Designing an antibody Fv against a HEAT repeat protein

The target is a HEAT repeat domain-containing protein from Poribacteria bacterium.

Target sequence: MDPEIGSRIRELCDQNTVTRRRAVASLRHFGSTARRAVSALIDAMRDEDEQVRIGAAVALVSIDEGVAQIAMPRLMEGSGSRDAGLRTAAKAALRRLRA

Starting Fv, numbered sequentially along each chain: VH: EVQLVESGGGLIQPGGSLRLSCVVSGFEIDFNMMSWIRQAPGKGLEWVSVINFQGKTKYADSVKGRFTISRDSSQNTLYLQMNSLRAEDTAVYYCARGIPLGDAWGQGTLVTVSS VL: DIQMTQSPSPLSASVGDRVTITCQASQDIKTFLNWYQQKPGKAPKLLIHDAKYLQAGVPSRFSGSGSGTDFTFTISSLQPEDIATYYCQQFRRRLVTFGGGTKVEIK

All structures and outcomes below come from computational predictions of the binding interface, not from measurements.

1. The first candidate carries heavy-chain F53→P in CDR-H2, where phenylalanine rests against target I9, C13 and A40. Compared with the starting design, the predicted binding outcome is a gain. Proline keeps target I9 and C13 and exchanges A40 for R10, while heavy-chain F31 and P100 reach target G6 and R46, respectively. The compact ring may fit this helix better and let neighboring loops settle closer. This candidate becomes the working design.

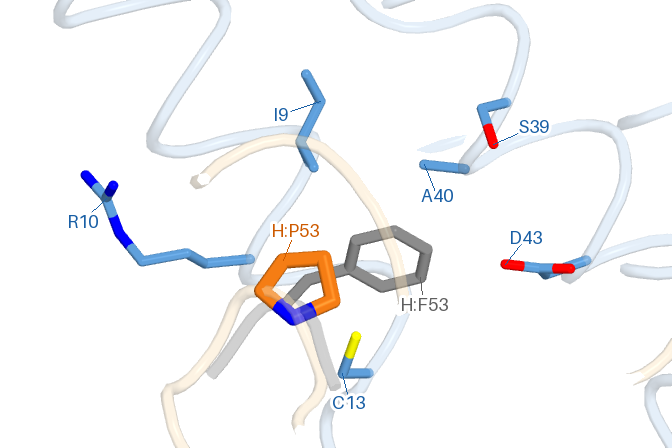
Heavy-chain F53→P beside target I9, R10, C13 and A40, with the old side chain gray, the new one orange and target residues blue. Only one of the repeated predictions is pictured each time, with dashes for its possible hydrogen bonds; the description keeps to bonds found in a majority of the models.

2. Next comes heavy-chain Q54→H + light-chain F91→E. Q54, in CDR-H2, touches target R10 and C13 and hydrogen-bonds to the R10 backbone; F91, in CDR-L3, lies against target R46. This candidate is predicted to bind more loosely than the working design and is set aside. Glutamate forms a salt bridge with target R46, but histidine loses C13 and the backbone hydrogen bond. The new charge pair is apparently not enough, though either replacement could be responsible.

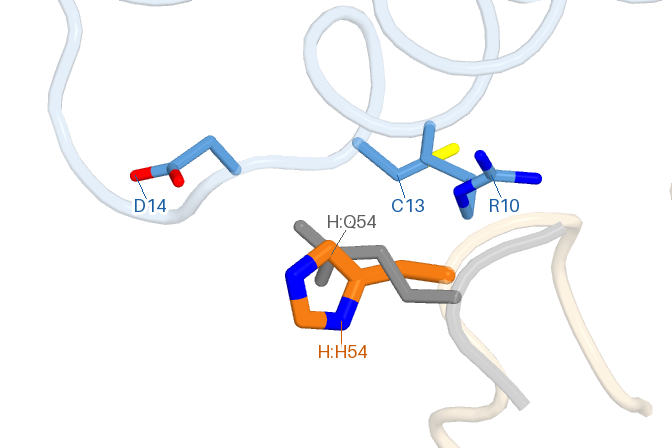
Heavy-chain Q54→H beside target R10, C13 and D14.

3. Heavy-chain Q54→F + K56→F + R97→P replaces the same glutamine, a CDR-H2 lysine that grazes target Q15, and a CDR-H3 arginine that grazes target S39. With these replacements, the working design is expected to remain by far the better binder. F54 touches target R10 and C13 without the hydrogen bond, F56 and P97 make no lasting contact, and heavy-chain P53 loses target I9 and R10. A looser hold on this helix probably outweighs new contacts by heavy-chain I99.

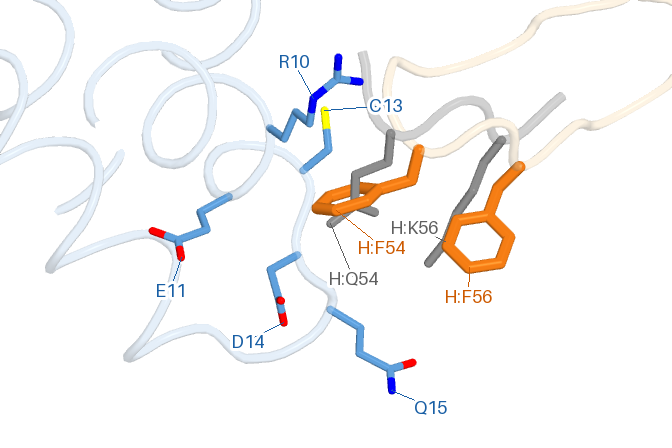
Heavy-chain Q54→F + K56→F beside target R10, C13, D14 and Q15.

4. Heavy-chain F31→L + N52→T + P100→L alters each heavy-chain CDR. F31 touches target G6, I9 and R36, N52 touches target C13, and P100 touches target R46. Against the working design, the predicted outcome is a wash, and nothing is carried forward. L31 retains only target I9, T52 retains target C13, and L100 meets target I70 instead of R46. Losses and gains may cancel.

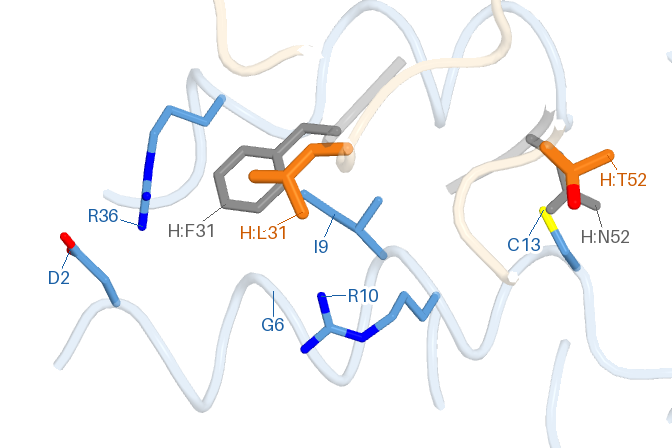
Heavy-chain F31→L + N52→T beside target G6, I9, C13 and R36.

5. Heavy-chain P100→W changes only the CDR-H3 proline lying against target R46. This candidate is predicted to bind more tightly and becomes the working design. Tryptophan reaches target I70, and neighboring heavy-chain I99 takes up contact with target R46. The broad indole ring probably buries more nonpolar surface. Leucine also reaches I70 in candidate 4 without a net gain, so that contact may not be the whole explanation.

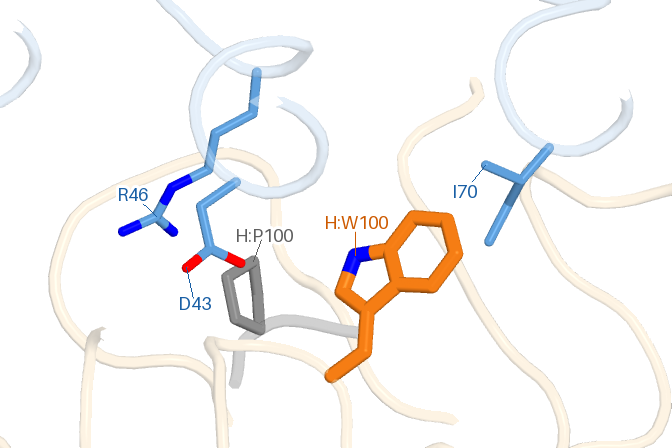
Heavy-chain P100→W beside target D43, R46 and I70.

6. Heavy-chain E28→D + P53→L + W100→P replaces a CDR-H1 glutamate salt-bridged to target R36, the proline on target I9, R10 and C13, and the tryptophan on target I70. If these go ahead, the working design is expected to be the better binder, so it stays. D28 loses steady contact, plausibly because aspartate is too short. L53 loses target C13, and P100 returns to target R46. Undoing the tryptophan replacement probably contributes as well.

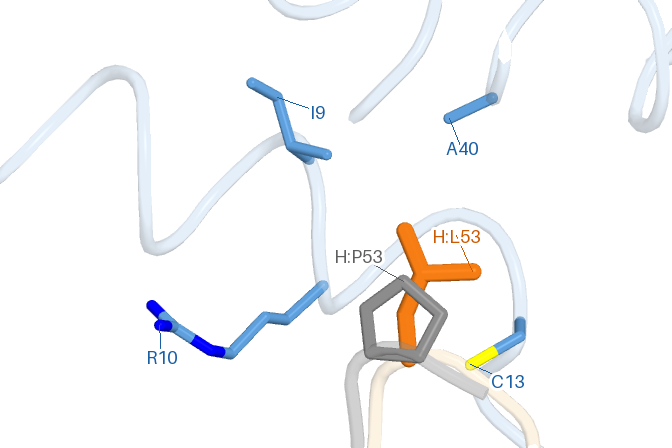
Heavy-chain P53→L beside target I9, R10, C13 and A40.

7. Consider heavy-chain M33→Y + light-chain F32→Y + light-chain Y53→F. M33, in CDR-H1, only brushes target D43; F32, in CDR-L1, touches target R46 and R74; Y53, in CDR-L2, touches target M72 and P73. The computed binding outcome is a gain, and all three enter the working design. Heavy-chain Y33 spans target C13 and D43, light-chain Y32 keeps its partners, and light-chain F53 adds target M76. Heavy-chain W100 now hydrogen-bonds to the target I42 backbone, and heavy-chain L101 reaches target I70. Tyrosine may fill space that methionine leaves open, and phenylalanine may suit the methionine-rich patch, but their contributions cannot be separated.

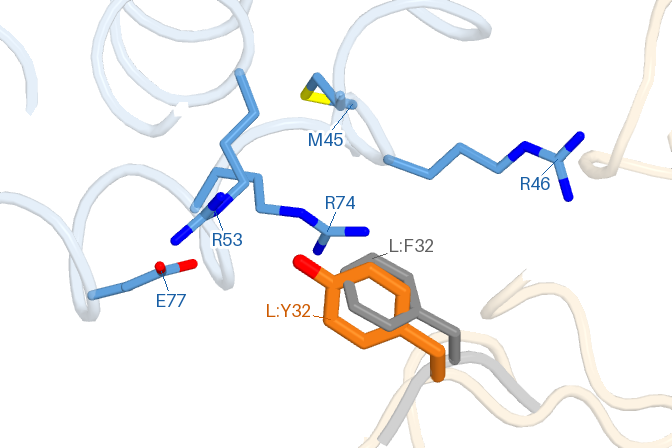
Light-chain F32→Y beside target R46, R74 and E77.

8. The next candidate is heavy-chain N32→L + light-chain R92→N + light-chain R93→D. N32, in CDR-H1, hydrogen-bonds to target S39; in CDR-L3, R92 grazes target R46 and R93 forms a salt bridge with target E48. Predicted binding is much looser, and the candidate is dropped. Leucine touches target S39 without the hydrogen bond, D93 makes no steady contact, and heavy-chain W100 loses its bond to target I42. Lost polar pairing, perhaps with repulsion from target E48, is a likely cause.

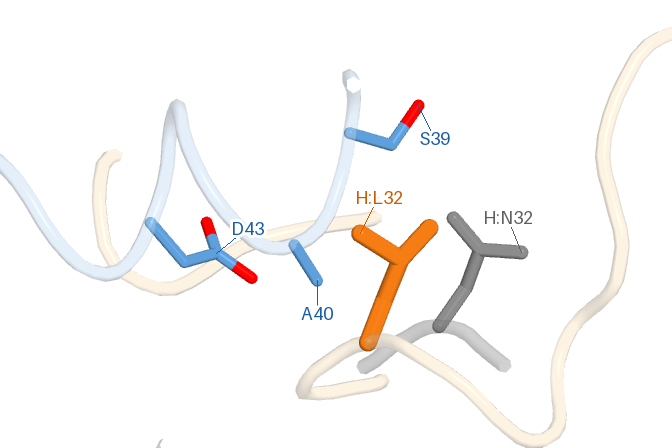
Heavy-chain N32→L beside target S39, A40 and D43.

9. In heavy-chain R97→Y + heavy-chain L101→V + light-chain F91→H, the outgoing R97 touches target S39, and L101, also in CDR-H3, touches target I42 and I70. F91 lies against target R46 and bonds to it through the backbone. The working design is expected to outperform this candidate by a wide margin and is retained. Y97 and V101 keep the same partners, but H91 scarcely reaches target R46, and heavy-chain I99 loses target D43. The center of the interface appears to loosen.

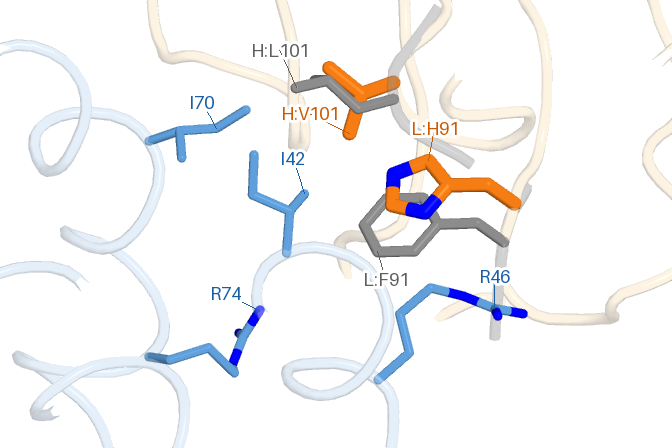
Heavy-chain L101→V + light-chain F91→H beside target I42, R46, I70 and R74.

10. Light-chain D50→N neutralizes a CDR-L2 aspartate that touches target P73 and forms a salt bridge with R74. Relative to the working design, the predicted outcome is a wash, and aspartate stays. The similarly shaped asparagine still touches target P73 and hydrogen-bonds to R74, suggesting that a neutral polar partner suffices here.

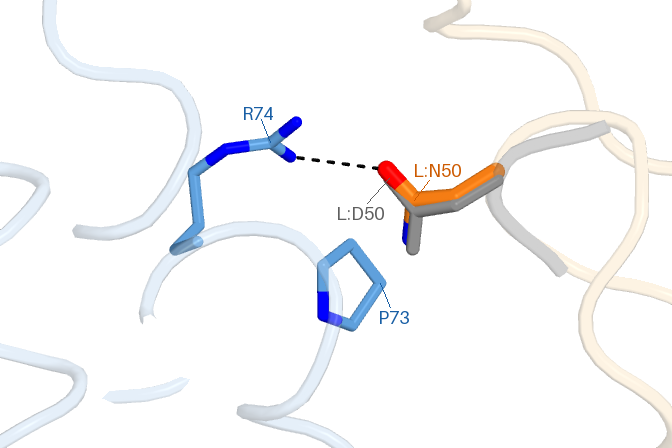
Light-chain D50→N beside target P73 and R74.

11. Now take heavy-chain R97→S + light-chain F53→N + light-chain R93→F. R97 touches target S39, F53 covers target M72, P73 and M76, and R93 pairs with target E48. This candidate is predicted to bind far more loosely and is discarded. The binder shifts on the target, S97 and N53 have no steady partners, and F93 touches target E48 without a salt bridge. Uncovering the nonpolar patch probably matters, although the shift makes individual effects hard to assign.

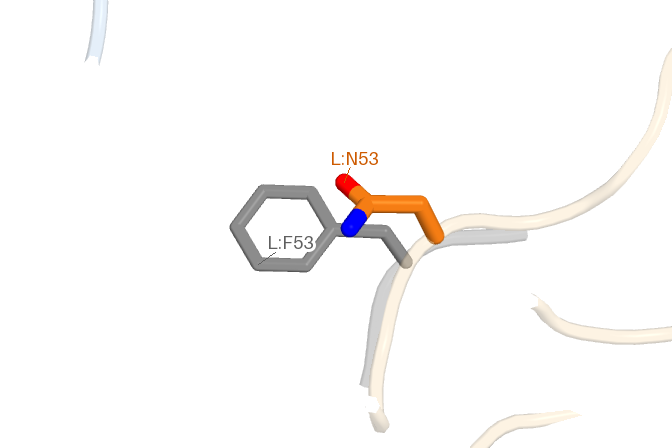
Light-chain F53→N, with the old binder laid onto the new pose and no target residue close enough to draw.

12. Light-chain H49→N + F91→V replaces a framework histidine touching target I70 and P73, and the phenylalanine on target R46. With both made, the working design is expected to remain the better binder, and it stays. N49 hydrogen-bonds to the target I70 backbone and V91 keeps its backbone bond to target R46, but neither reproduces the packing of the old ring. Hydrogen bonds alone seem a poor substitute for that surface.

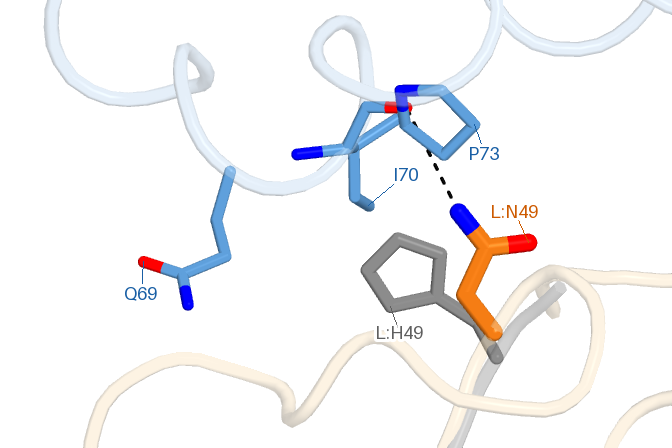
Light-chain H49→N beside target Q69, I70 and P73.

13. Light-chain F91→L isolates the position that offers target R46 both a ring and a backbone hydrogen bond. Against the working design, the predicted outcome is a loss, so phenylalanine stays. Leucine hardly meets target R46, light-chain R94 loses its backbone bond to that residue, and light-chain Y32 loses target R74. Hydrophobicity alone seems insufficient: the flat phenyl ring probably supports the arginine and the surrounding loops.

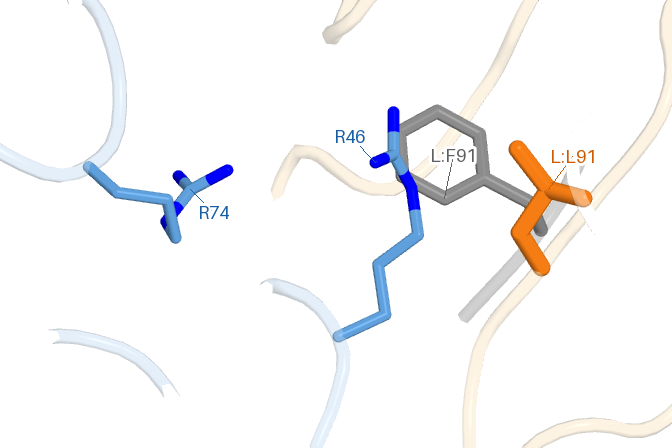
Light-chain F91→L beside target R46 and R74.

14. Heavy-chain P53→F + I99→F replaces the proline on target I9, R10 and C13, and a CDR-H3 isoleucine that touches target D43 and R46, with a backbone bond to D43. Modeled binding is much looser, and neither replacement is kept. F53 exchanges target I9 for A40, while F99 retains only the backbone bond. The reversal of candidate 1 probably costs something, and position 99 may lack room for a ring.

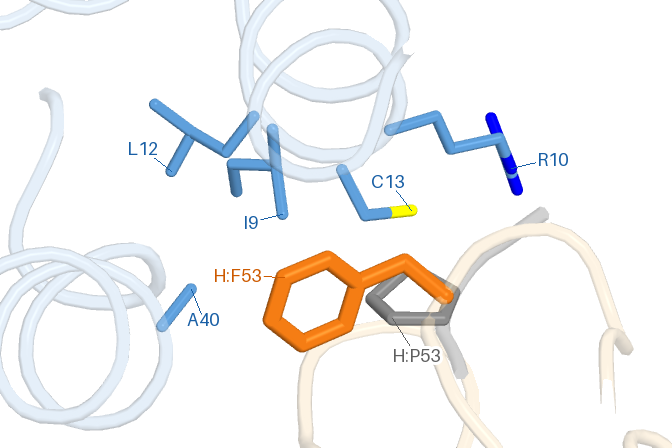
Heavy-chain P53→F beside target I9, R10, C13 and A40.

15. Heavy-chain R97→Q + light-chain Y32→F changes the arginine on target S39 and the tyrosine on target R46 and R74. If both go ahead, the working design is predicted to be the stronger binder, so it stands. Q97 hydrogen-bonds to target S39 and F32 keeps the tyrosine's partners. The contacts do not explain this loss.

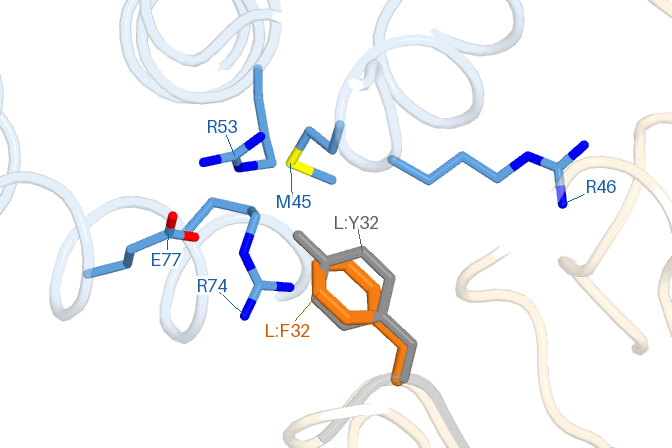
Light-chain Y32→F beside target R46, R74 and E77.

16. Light-chain Y32→M + R93→A replaces that tyrosine again, along with the arginine paired with target E48. Compared with the working design, the computed outcome is a loss, and the candidate is set aside. Methionine finds no steady contact, while A93 makes a backbone bond to target R46 but cannot form the salt bridge. The missing ring and the missing charge may each contribute.

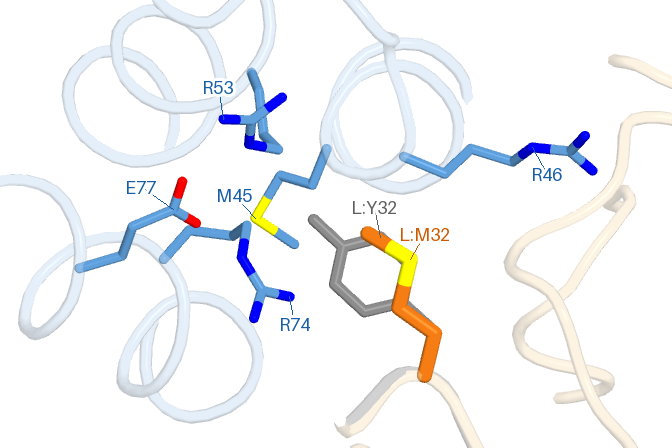
Light-chain Y32→M beside target M45, R46 and R74.

17. Heavy-chain W100→P removes a tryptophan that now touches target I42, D43, M45 and R46 and hydrogen-bonds to the I42 backbone. This candidate is predicted to bind more loosely, so tryptophan stays. Proline makes no lasting target contact. Together with candidate 5, this suggests that the reach of the large ring matters in its own right.

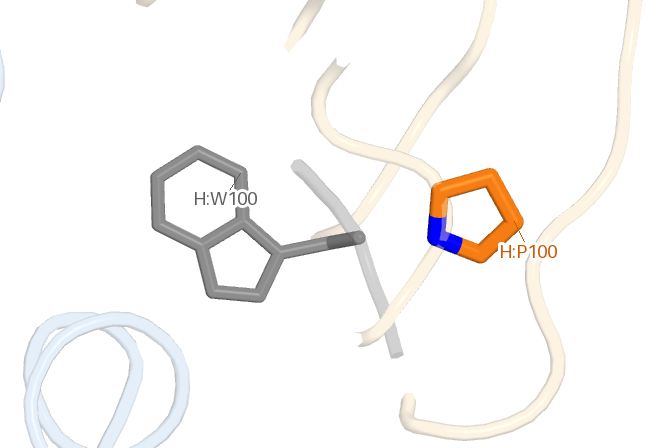
Heavy-chain W100→P, with the old binder laid onto the new pose and no target residue close enough to draw.

18. Heavy-chain I99→S + light-chain Q55→Y replaces the isoleucine on target D43 and R46, and a CDR-L2 glutamine that skims target I70. With these replacements, the working design is expected to be outperformed, and both are adopted. Serine keeps the backbone bond and adds hydrogen bonds to target D43 and R46, while tyrosine settles against target I70. A small hydroxyl group plausibly suits the charged pair, and a ring the nonpolar patch, but neither is tested alone.

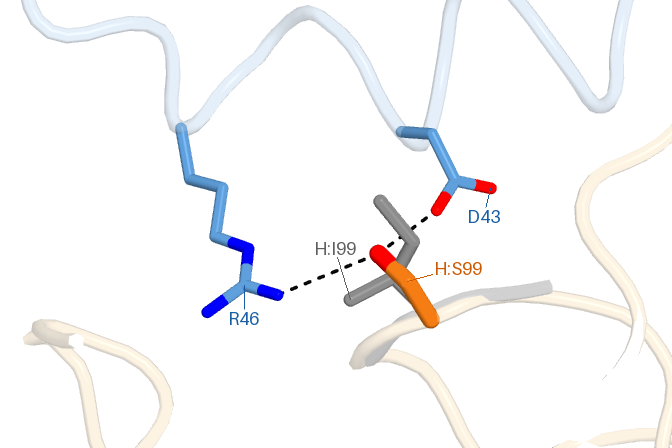
Heavy-chain I99→S beside target D43 and R46.

Candidate 18 is the best design overall, with much better predicted binding than the start and a confidently modeled interface. It carries heavy-chain M33→Y + F53→P + I99→S + P100→W and light-chain F32→Y + Y53→F + Q55→Y.

Final sequence: VH: EVQLVESGGGLIQPGGSLRLSCVVSGFEIDFNYMSWIRQAPGKGLEWVSVINPQGKTKYADSVKGRFTISRDSSQNTLYLQMNSLRAEDTAVYYCARGSWLGDAWGQGTLVTVSS VL: DIQMTQSPSPLSASVGDRVTITCQASQDIKTYLNWYQQKPGKAPKLLIHDAKFLYAGVPSRFSGSGSGTDFTFTISSLQPEDIATYYCQQFRRRLVTFGGGTKVEIK

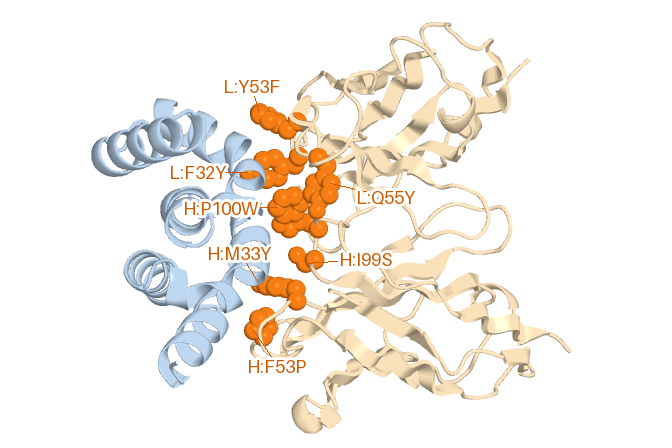
The final complex, with the target pale blue, the binder pale orange and side chains that differ from the start as orange spheres.

The predictions favor aromatic rings around the target stretch from I42 to R46, especially heavy-chain W100 and light-chain F91, and a compact heavy-chain P53 against target I9, R10 and C13. Single replacements support each of these choices.

The other preferences rest on combined replacements and are less certain. The nonpolar target patch of I70, M72, P73 and M76 appears to suit rings at light-chain 49, 53 and 55. Tyrosine is favored at heavy-chain 33, by target C13 and D43, and at light-chain 32, by target R46 and R74. Polar target groups appear to want matched partners: heavy-chain Q54 for the R10 backbone, heavy-chain N32 for S39, heavy-chain S99 for D43 and R46, heavy-chain E28 for R36, and light-chain R93 for E48. At light-chain 50, aspartate and asparagine serve about equally.

The predictions disfavor shrinking the central rings, exchanging hydrogen-bonding side chains for nonpolar ones, removing the positive charge facing target E48, and placing a bulky ring at heavy-chain 99. They also favor keeping heavy-chain R97, since every candidate that replaces it fares worse, although none changes it alone.